The target was CRISPR-associated endonuclease Cas2 from a Micrarchaeota archaeon.

Target sequence: MQILYLYDIKARNKREFNRVKRSFYYHLNKLALKRSSFRTKSALLIDGTKEQLLDAFFKRFGNKVEVYKVVAKSVEMF

Starting nanobody (VHH), numbered sequentially along the chain: QVQLAETGGGLVQPGGARTLSCAASESDILILTAGWYRQAPGKPRELVAEIKISGSKKYGDSLKGRFTISRDNAANTVNLQMNNLAPEDTALYYCNADILKDEEGDNYWGQGTQVTVSS

The predicted pose of the binder on its target:
Amino acid sequence: MQILYLYDIKARNKREFNRVKRSFYYHLNKLALKRSSFRTKSALLIDGTKEQLLDAFFKRFGNKVEVYKVVAKSVEMF
Amino acid sequence: QVQLAETGGGLVQPGGARTLSCAASESDILILTAGWYRQAPGKPRELVAEIKISGSKKYGDSLKGRFTISRDNAANTVNLQMNNLAPEDTALYYCNADILKDEEGDNYWGQGTQVTVSS
């Protein structure tokens, strides 16, 4: 089972956007995800065993990061 | 404010074992890097063990493989299993953790729990 997270940083203004973006990527990198998990712009493809970790991570950002979580049977790249 | 609480200290005989536990006071947090430190009277504080959220572990040089750190992300706890304790292990043991809450990371120390090894 694979999970695709699609996320977008939401902010009231450019200063808040930059603050949230810096914190988000700084802490995302600390999760030590495989580089292959990082797909095209603002997309993570994650093994289902890491679902709870990623859900907890995204929840720390509340409404400052909009997240769509897609549970997939398979994912293909062309 | 997030607070860290250590438990599991106390008096133990040489050769004995103890498990220390560190828990965060709040549930809507994510513990990133966490560790155990100790300070004996008249000595500087030293690293005992550190564990990253990835599961990567690091131990202080003087522990001779007797200590094991682990984490339970569901419980938001960080545990230290100490085996074959000796008088030189007598110290105040502190938990330290980087915690992500409300889009911000910060570092926290516990108050410490005393472990005393005596014959």

All structures and effects described here were computed rather than measured, and real binding may differ.

The first mutant combined D28→A in CDR1 with D106→N in CDR3, and it ranked higher than the starting nanobody. Position 28 kept its backbone hydrogen bond to target R60, which evidently did not require aspartate. Position 106 had no consistent contact with the target before or after, so the contacts did not explain the gain. Both changes were kept, making this mutant the parent sequence.

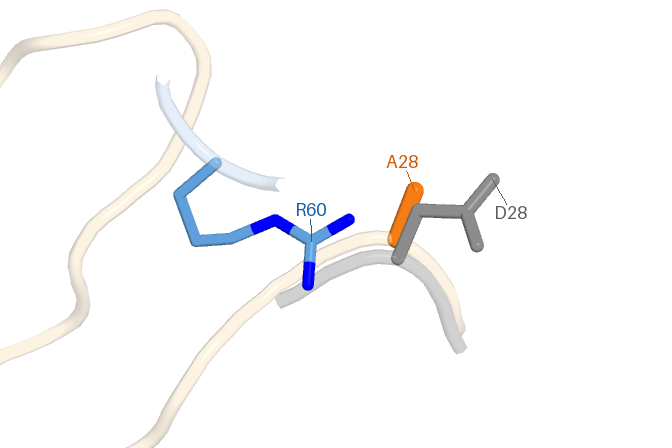
D28→A beside target R60, with the old side chain in gray, the new one in orange and target residues in blue. These views use one predicted model apiece and draw its polar contacts as dashes; some don't hold up in repeat predictions, and the text doesn't count them.

With G105→T in CDR3, the modelled interface deteriorated sharply. The glycine had only grazed target H27, yet the mutant could not be placed reliably on the target. Glycine takes up little room and allows backbone angles that a branched residue such as threonine resists, and the loop may have relied on either property.

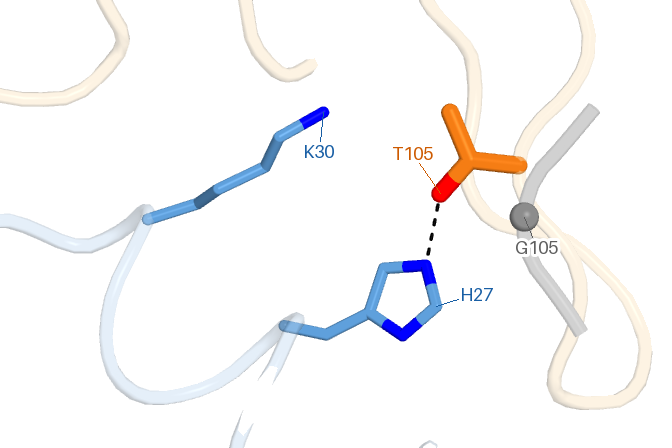
G105→T with target H27 and K30.

The CDR1 pair I29→E and L30→N ranked far lower than the parent sequence. I29 had made only slight contact with target R60, while L30 had rested against target F57 and R60. The mutant had no dependable binding geometry. Losing a greasy side chain beside the phenylalanine ring was a plausible cause, though the glutamate could also have contributed.

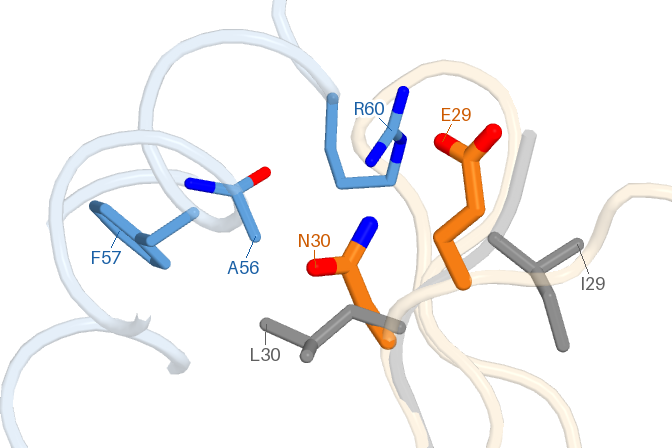
L30→N and I29→E laid onto the parent's pose, with target A56, F57 and R60.

Combining I29→R with G105→A had a strongly negative predicted effect. The original residues had brushed target R60 and H27, respectively, and the mutant's placement was uncertain. The new arginine might have been repelled by R60, or even a methyl group might have been too much at 105. The pair did not separate these possibilities.

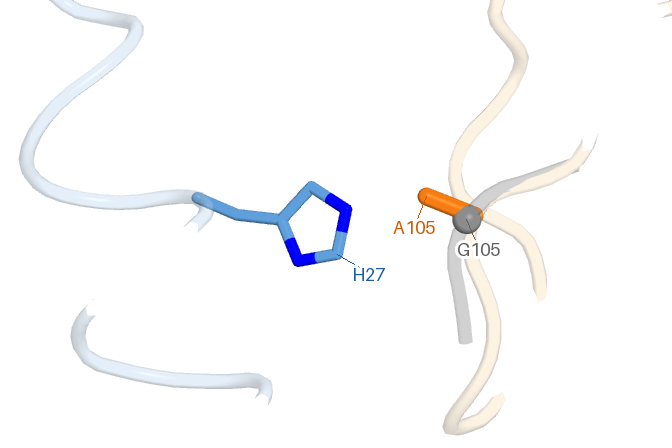
G105→A laid onto the parent's pose, with target H27.

A mutant carrying the reversion A28→D and the CDR3 change E103→G was disfavored by the calculation. E103 had formed a salt bridge with target K64, lain against F61 and K64, and made backbone hydrogen bonds involving S23 and R60. No trustworthy pose remained. Glycine probably removed an anchor and loosened the loop, but the mutant also undid part of the earlier successful pair.

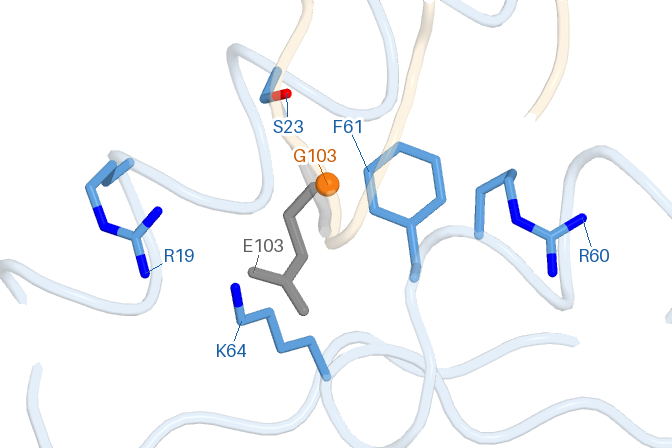
E103→G with target R19, S23, R60, F61 and K64.

K101→A and G105→Q, both in CDR3, were together predicted to make binding much weaker. K101 had been at the fringe of target R60 and G105 at the fringe of H27, and the mutant could not be docked with confidence. This fitted a need for glycine at 105, although the lysine's role was not tested separately.

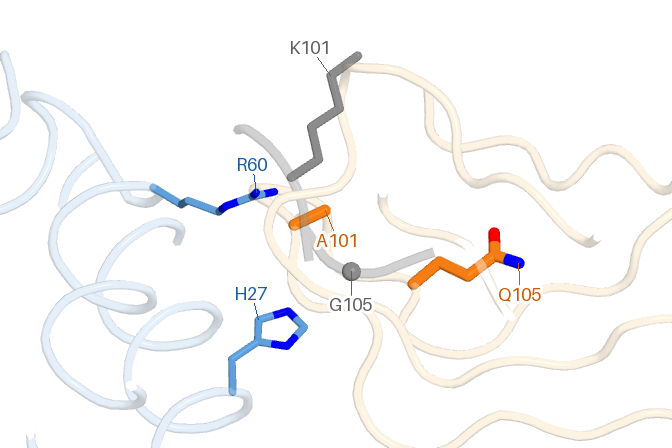
K101→A and G105→Q with target H27 and R60.

Introducing A28→L together with L100→M lowered the ranking greatly. In the parent sequence, A28 had hydrogen-bonded to target R60 through its backbone, and L100 of CDR3 had nestled among target H27, F57, R60 and F61. The mutant's position on the target was unresolved. Methionine is hydrophobic but longer and more flexible than leucine, so it may have fitted this aromatic patch poorly. Added bulk at 28 was another possible cause.

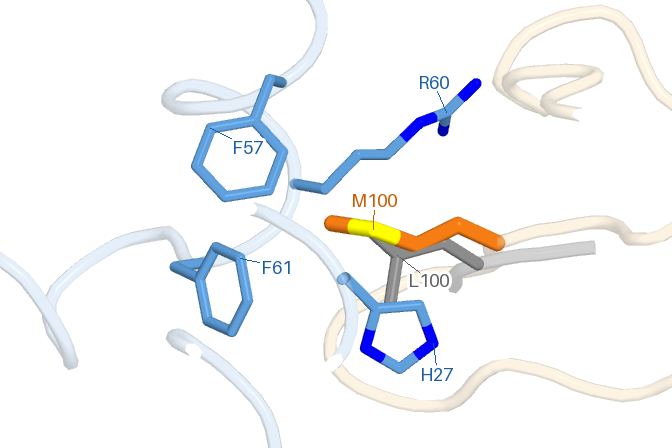
L100→M with target H27, F57, R60 and F61.

The CDR2 changes I53→V and S54→N improved the modelled interface greatly. Isoleucine had leaned on target L31 and L53, whereas the shorter valine retained only L31, and the binder's L30 now reached target L53. Asparagine, like the serine before it, merely skimmed target L31 and A32. Trimming position 53 may have let CDR1 settle closer, though neither change was tried alone. Both entered the parent sequence.

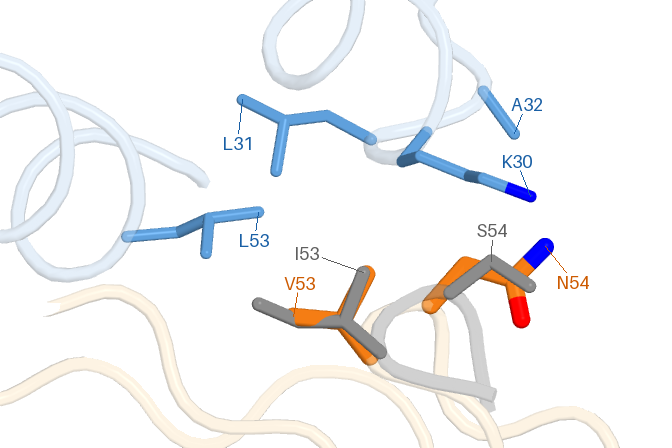
I53→V and S54→N with target K30, L31, A32 and L53.

D98→Y in CDR3 was favored by the calculation. The aspartate had made no lasting contact with the target, but the tyrosine hydrogen-bonded to target H27 and lay against H27 and K30. The binder's L32 also gained contact with K30. Tyrosine probably suited this spot because it offers both a polar hydroxyl and a ring that can cover histidine and the aliphatic stretch of lysine. The change was carried forward.

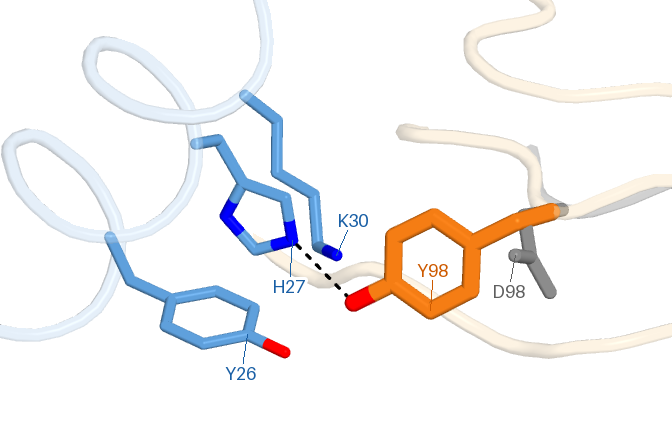
D98→Y with target Y26, H27 and K30.

For E103→A with G105→R, the predicted effect was strongly negative. In the current parent sequence, E103 formed salt bridges with both R19 and K64 of the target, alongside its backbone bonds and packing, while G105 lay at the edge of H27. No reliable complex emerged. The mutant removed an acid and added a base near a positively charged surface, and it also gave up the glycine, so several causes were possible.

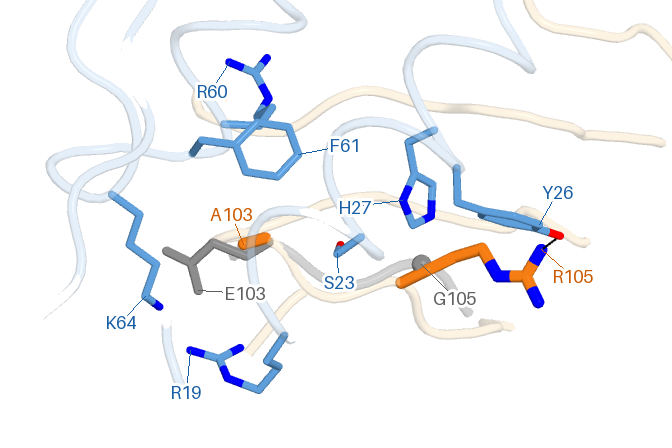
E103→A and G105→R with target R19, S23, Y26, H27, R60, F61 and K64.

The mutant bearing I29→W and L100→R ranked far below the parent sequence. It adopted a different pose, in which W29, replacing an isoleucine that had hardly reached target R60, took over L100's former site among target H27, F57, R60 and F61. W29 also hydrogen-bonded to H27 and, through its backbone, to R60. R100 lay instead against target L53 and bonded to the backbone of target L31. The aromatic patch apparently favored a hydrophobic occupant, but filling it from another loop did not make up for the rearrangement.

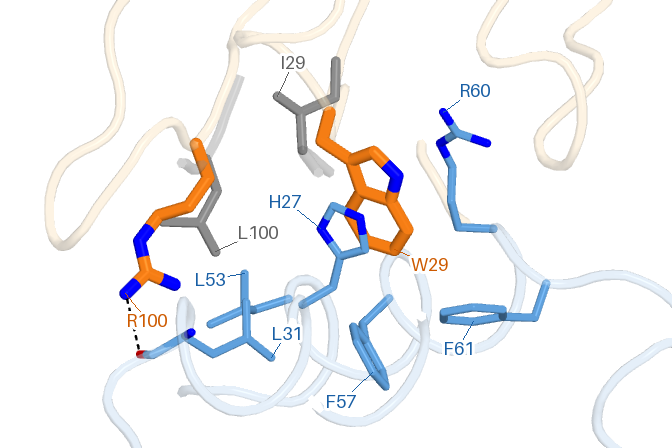
L100→R and I29→W, with the old binder laid onto the new pose beside target H27, L31, L53, F57, R60 and F61.

Pairing the reversion V53→I with E103→P gave a nanobody predicted to bind much more weakly. Isoleucine regained target L53 while the binder's L30 lost it, supporting the idea that these two side chains competed for the same surface. Proline kept the backbone bond to target S23 and the packing with F61 and K64, but lost the salt bridges. Having no amide hydrogen may have cost it the backbone bond to R60, which also disappeared, as did A28's bond to R60. Either change could have contributed to the decline.

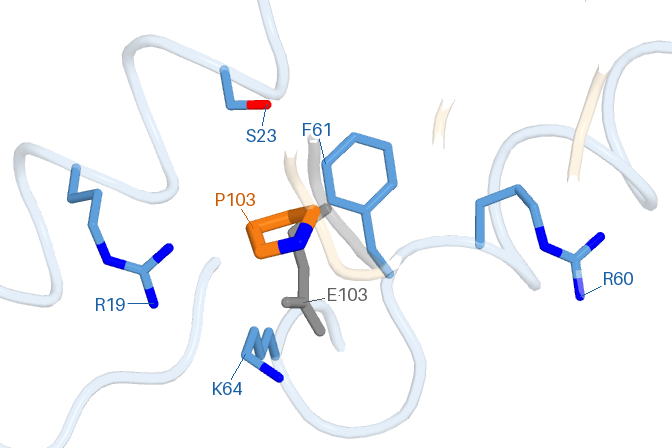
E103→P with target R19, S23, R60, F61 and K64.

E104→W in CDR3 ranked lower. The glutamate had formed a salt bridge with target R19, and the tryptophan simply lay against that arginine. An aromatic ring can interact well with arginine, but here the complementary charge appeared to be worth more.

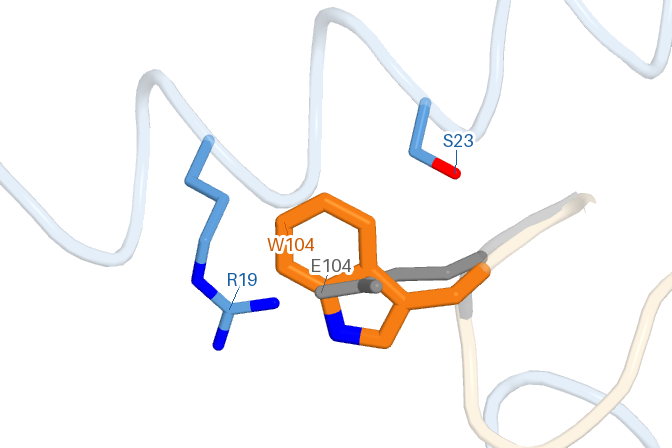
E104→W with target R19 and S23.

G105→Y was strongly disfavored by the calculation. Where glycine had lightly touched target H27, tyrosine left the nanobody without a credible pose. Threonine and tyrosine had each been detrimental alone, and alanine, glutamine and arginine had all appeared in poorly ranked pairs. That spread of chemistries suggested a constraint on space or loop shape.

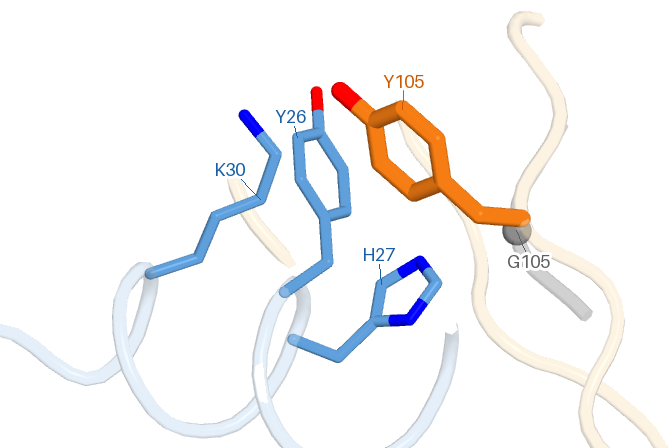
G105→Y laid onto the parent's pose, with target Y26, H27 and K30.

After L32→I in CDR1, the ranking was essentially unchanged. Both isomers rested against target K30, suggesting that this contact was insensitive to where the hydrophobic side chain branched. The parent sequence kept its leucine.

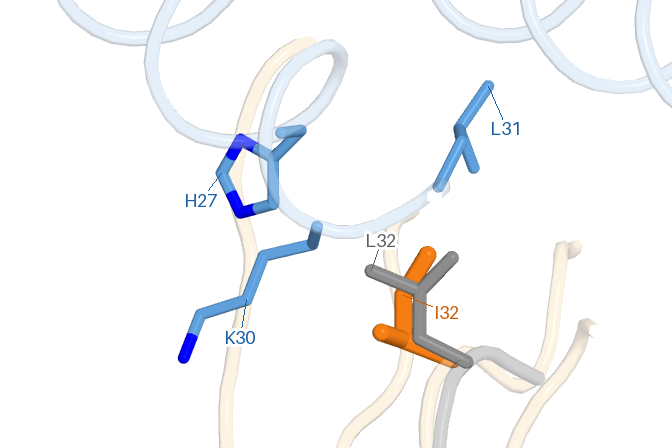
L32→I with target H27, K30 and L31.

The modelled interface deteriorated severely with L30→D in CDR1. Leucine had spanned target L53, F57 and R60, and with aspartate the nanobody could not be positioned reliably. Although R60 offered an opposite charge nearby, placing a carboxylate against leucine and phenylalanine was probably too costly. The earlier pair containing N30 fitted the same need for a nonpolar residue.

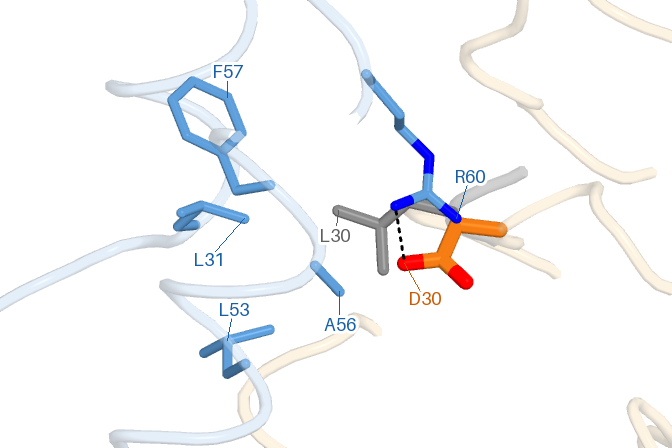
L30→D laid onto the parent's pose, with target L31, L53, A56, F57 and R60.

The best design overall was the parent sequence carrying D28→A, I53→V, S54→N, D98→Y and D106→N. It ranked far higher than the starting nanobody, and its interface was predicted with confidence.

Final sequence: QVQLAETGGGLVQPGGARTLSCAASESAILILTAGWYRQAPGKPRELVAEIKVNGSKKYGDSLKGRFTISRDNAANTVNLQMNNLAPEDTALYYCNAYILKDEEGNNYWGQGTQVTVSS

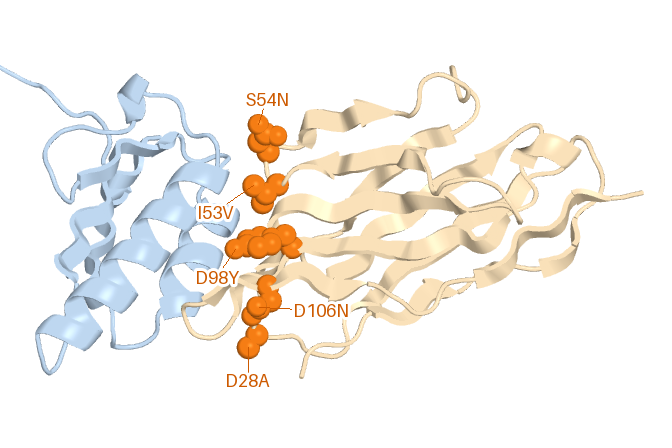
The final complex, with the target in pale blue, the binder in pale orange and the side chains that differ from the start as orange spheres.

Against this largely helical face of Cas2, the predictions favored hydrophobic packing flanked by acidic residues. The binder's L100 filled the patch formed by target H27, F57, R60 and F61, and its L30 covered target L53, F57 and R60. Valine at binder position 53, introduced with N54, met target L31 and seemed to leave room for L30. Target H27 and K30 were well served by tyrosine at 98, with either leucine or isoleucine at 32 against K30. Glutamates at 103 and 104 complemented target R19, and E103 also paired with K64. Position 28 reached target R60 through its backbone, and alanine was sufficient there.

The predictions argued most directly against replacing G105, putting an acid at 30 or exchanging the charge at 104 for aromatic bulk. Mutants that replaced I29, L100 or E103 also ranked lower, though each carried a second change, so the case for keeping those residues was less direct.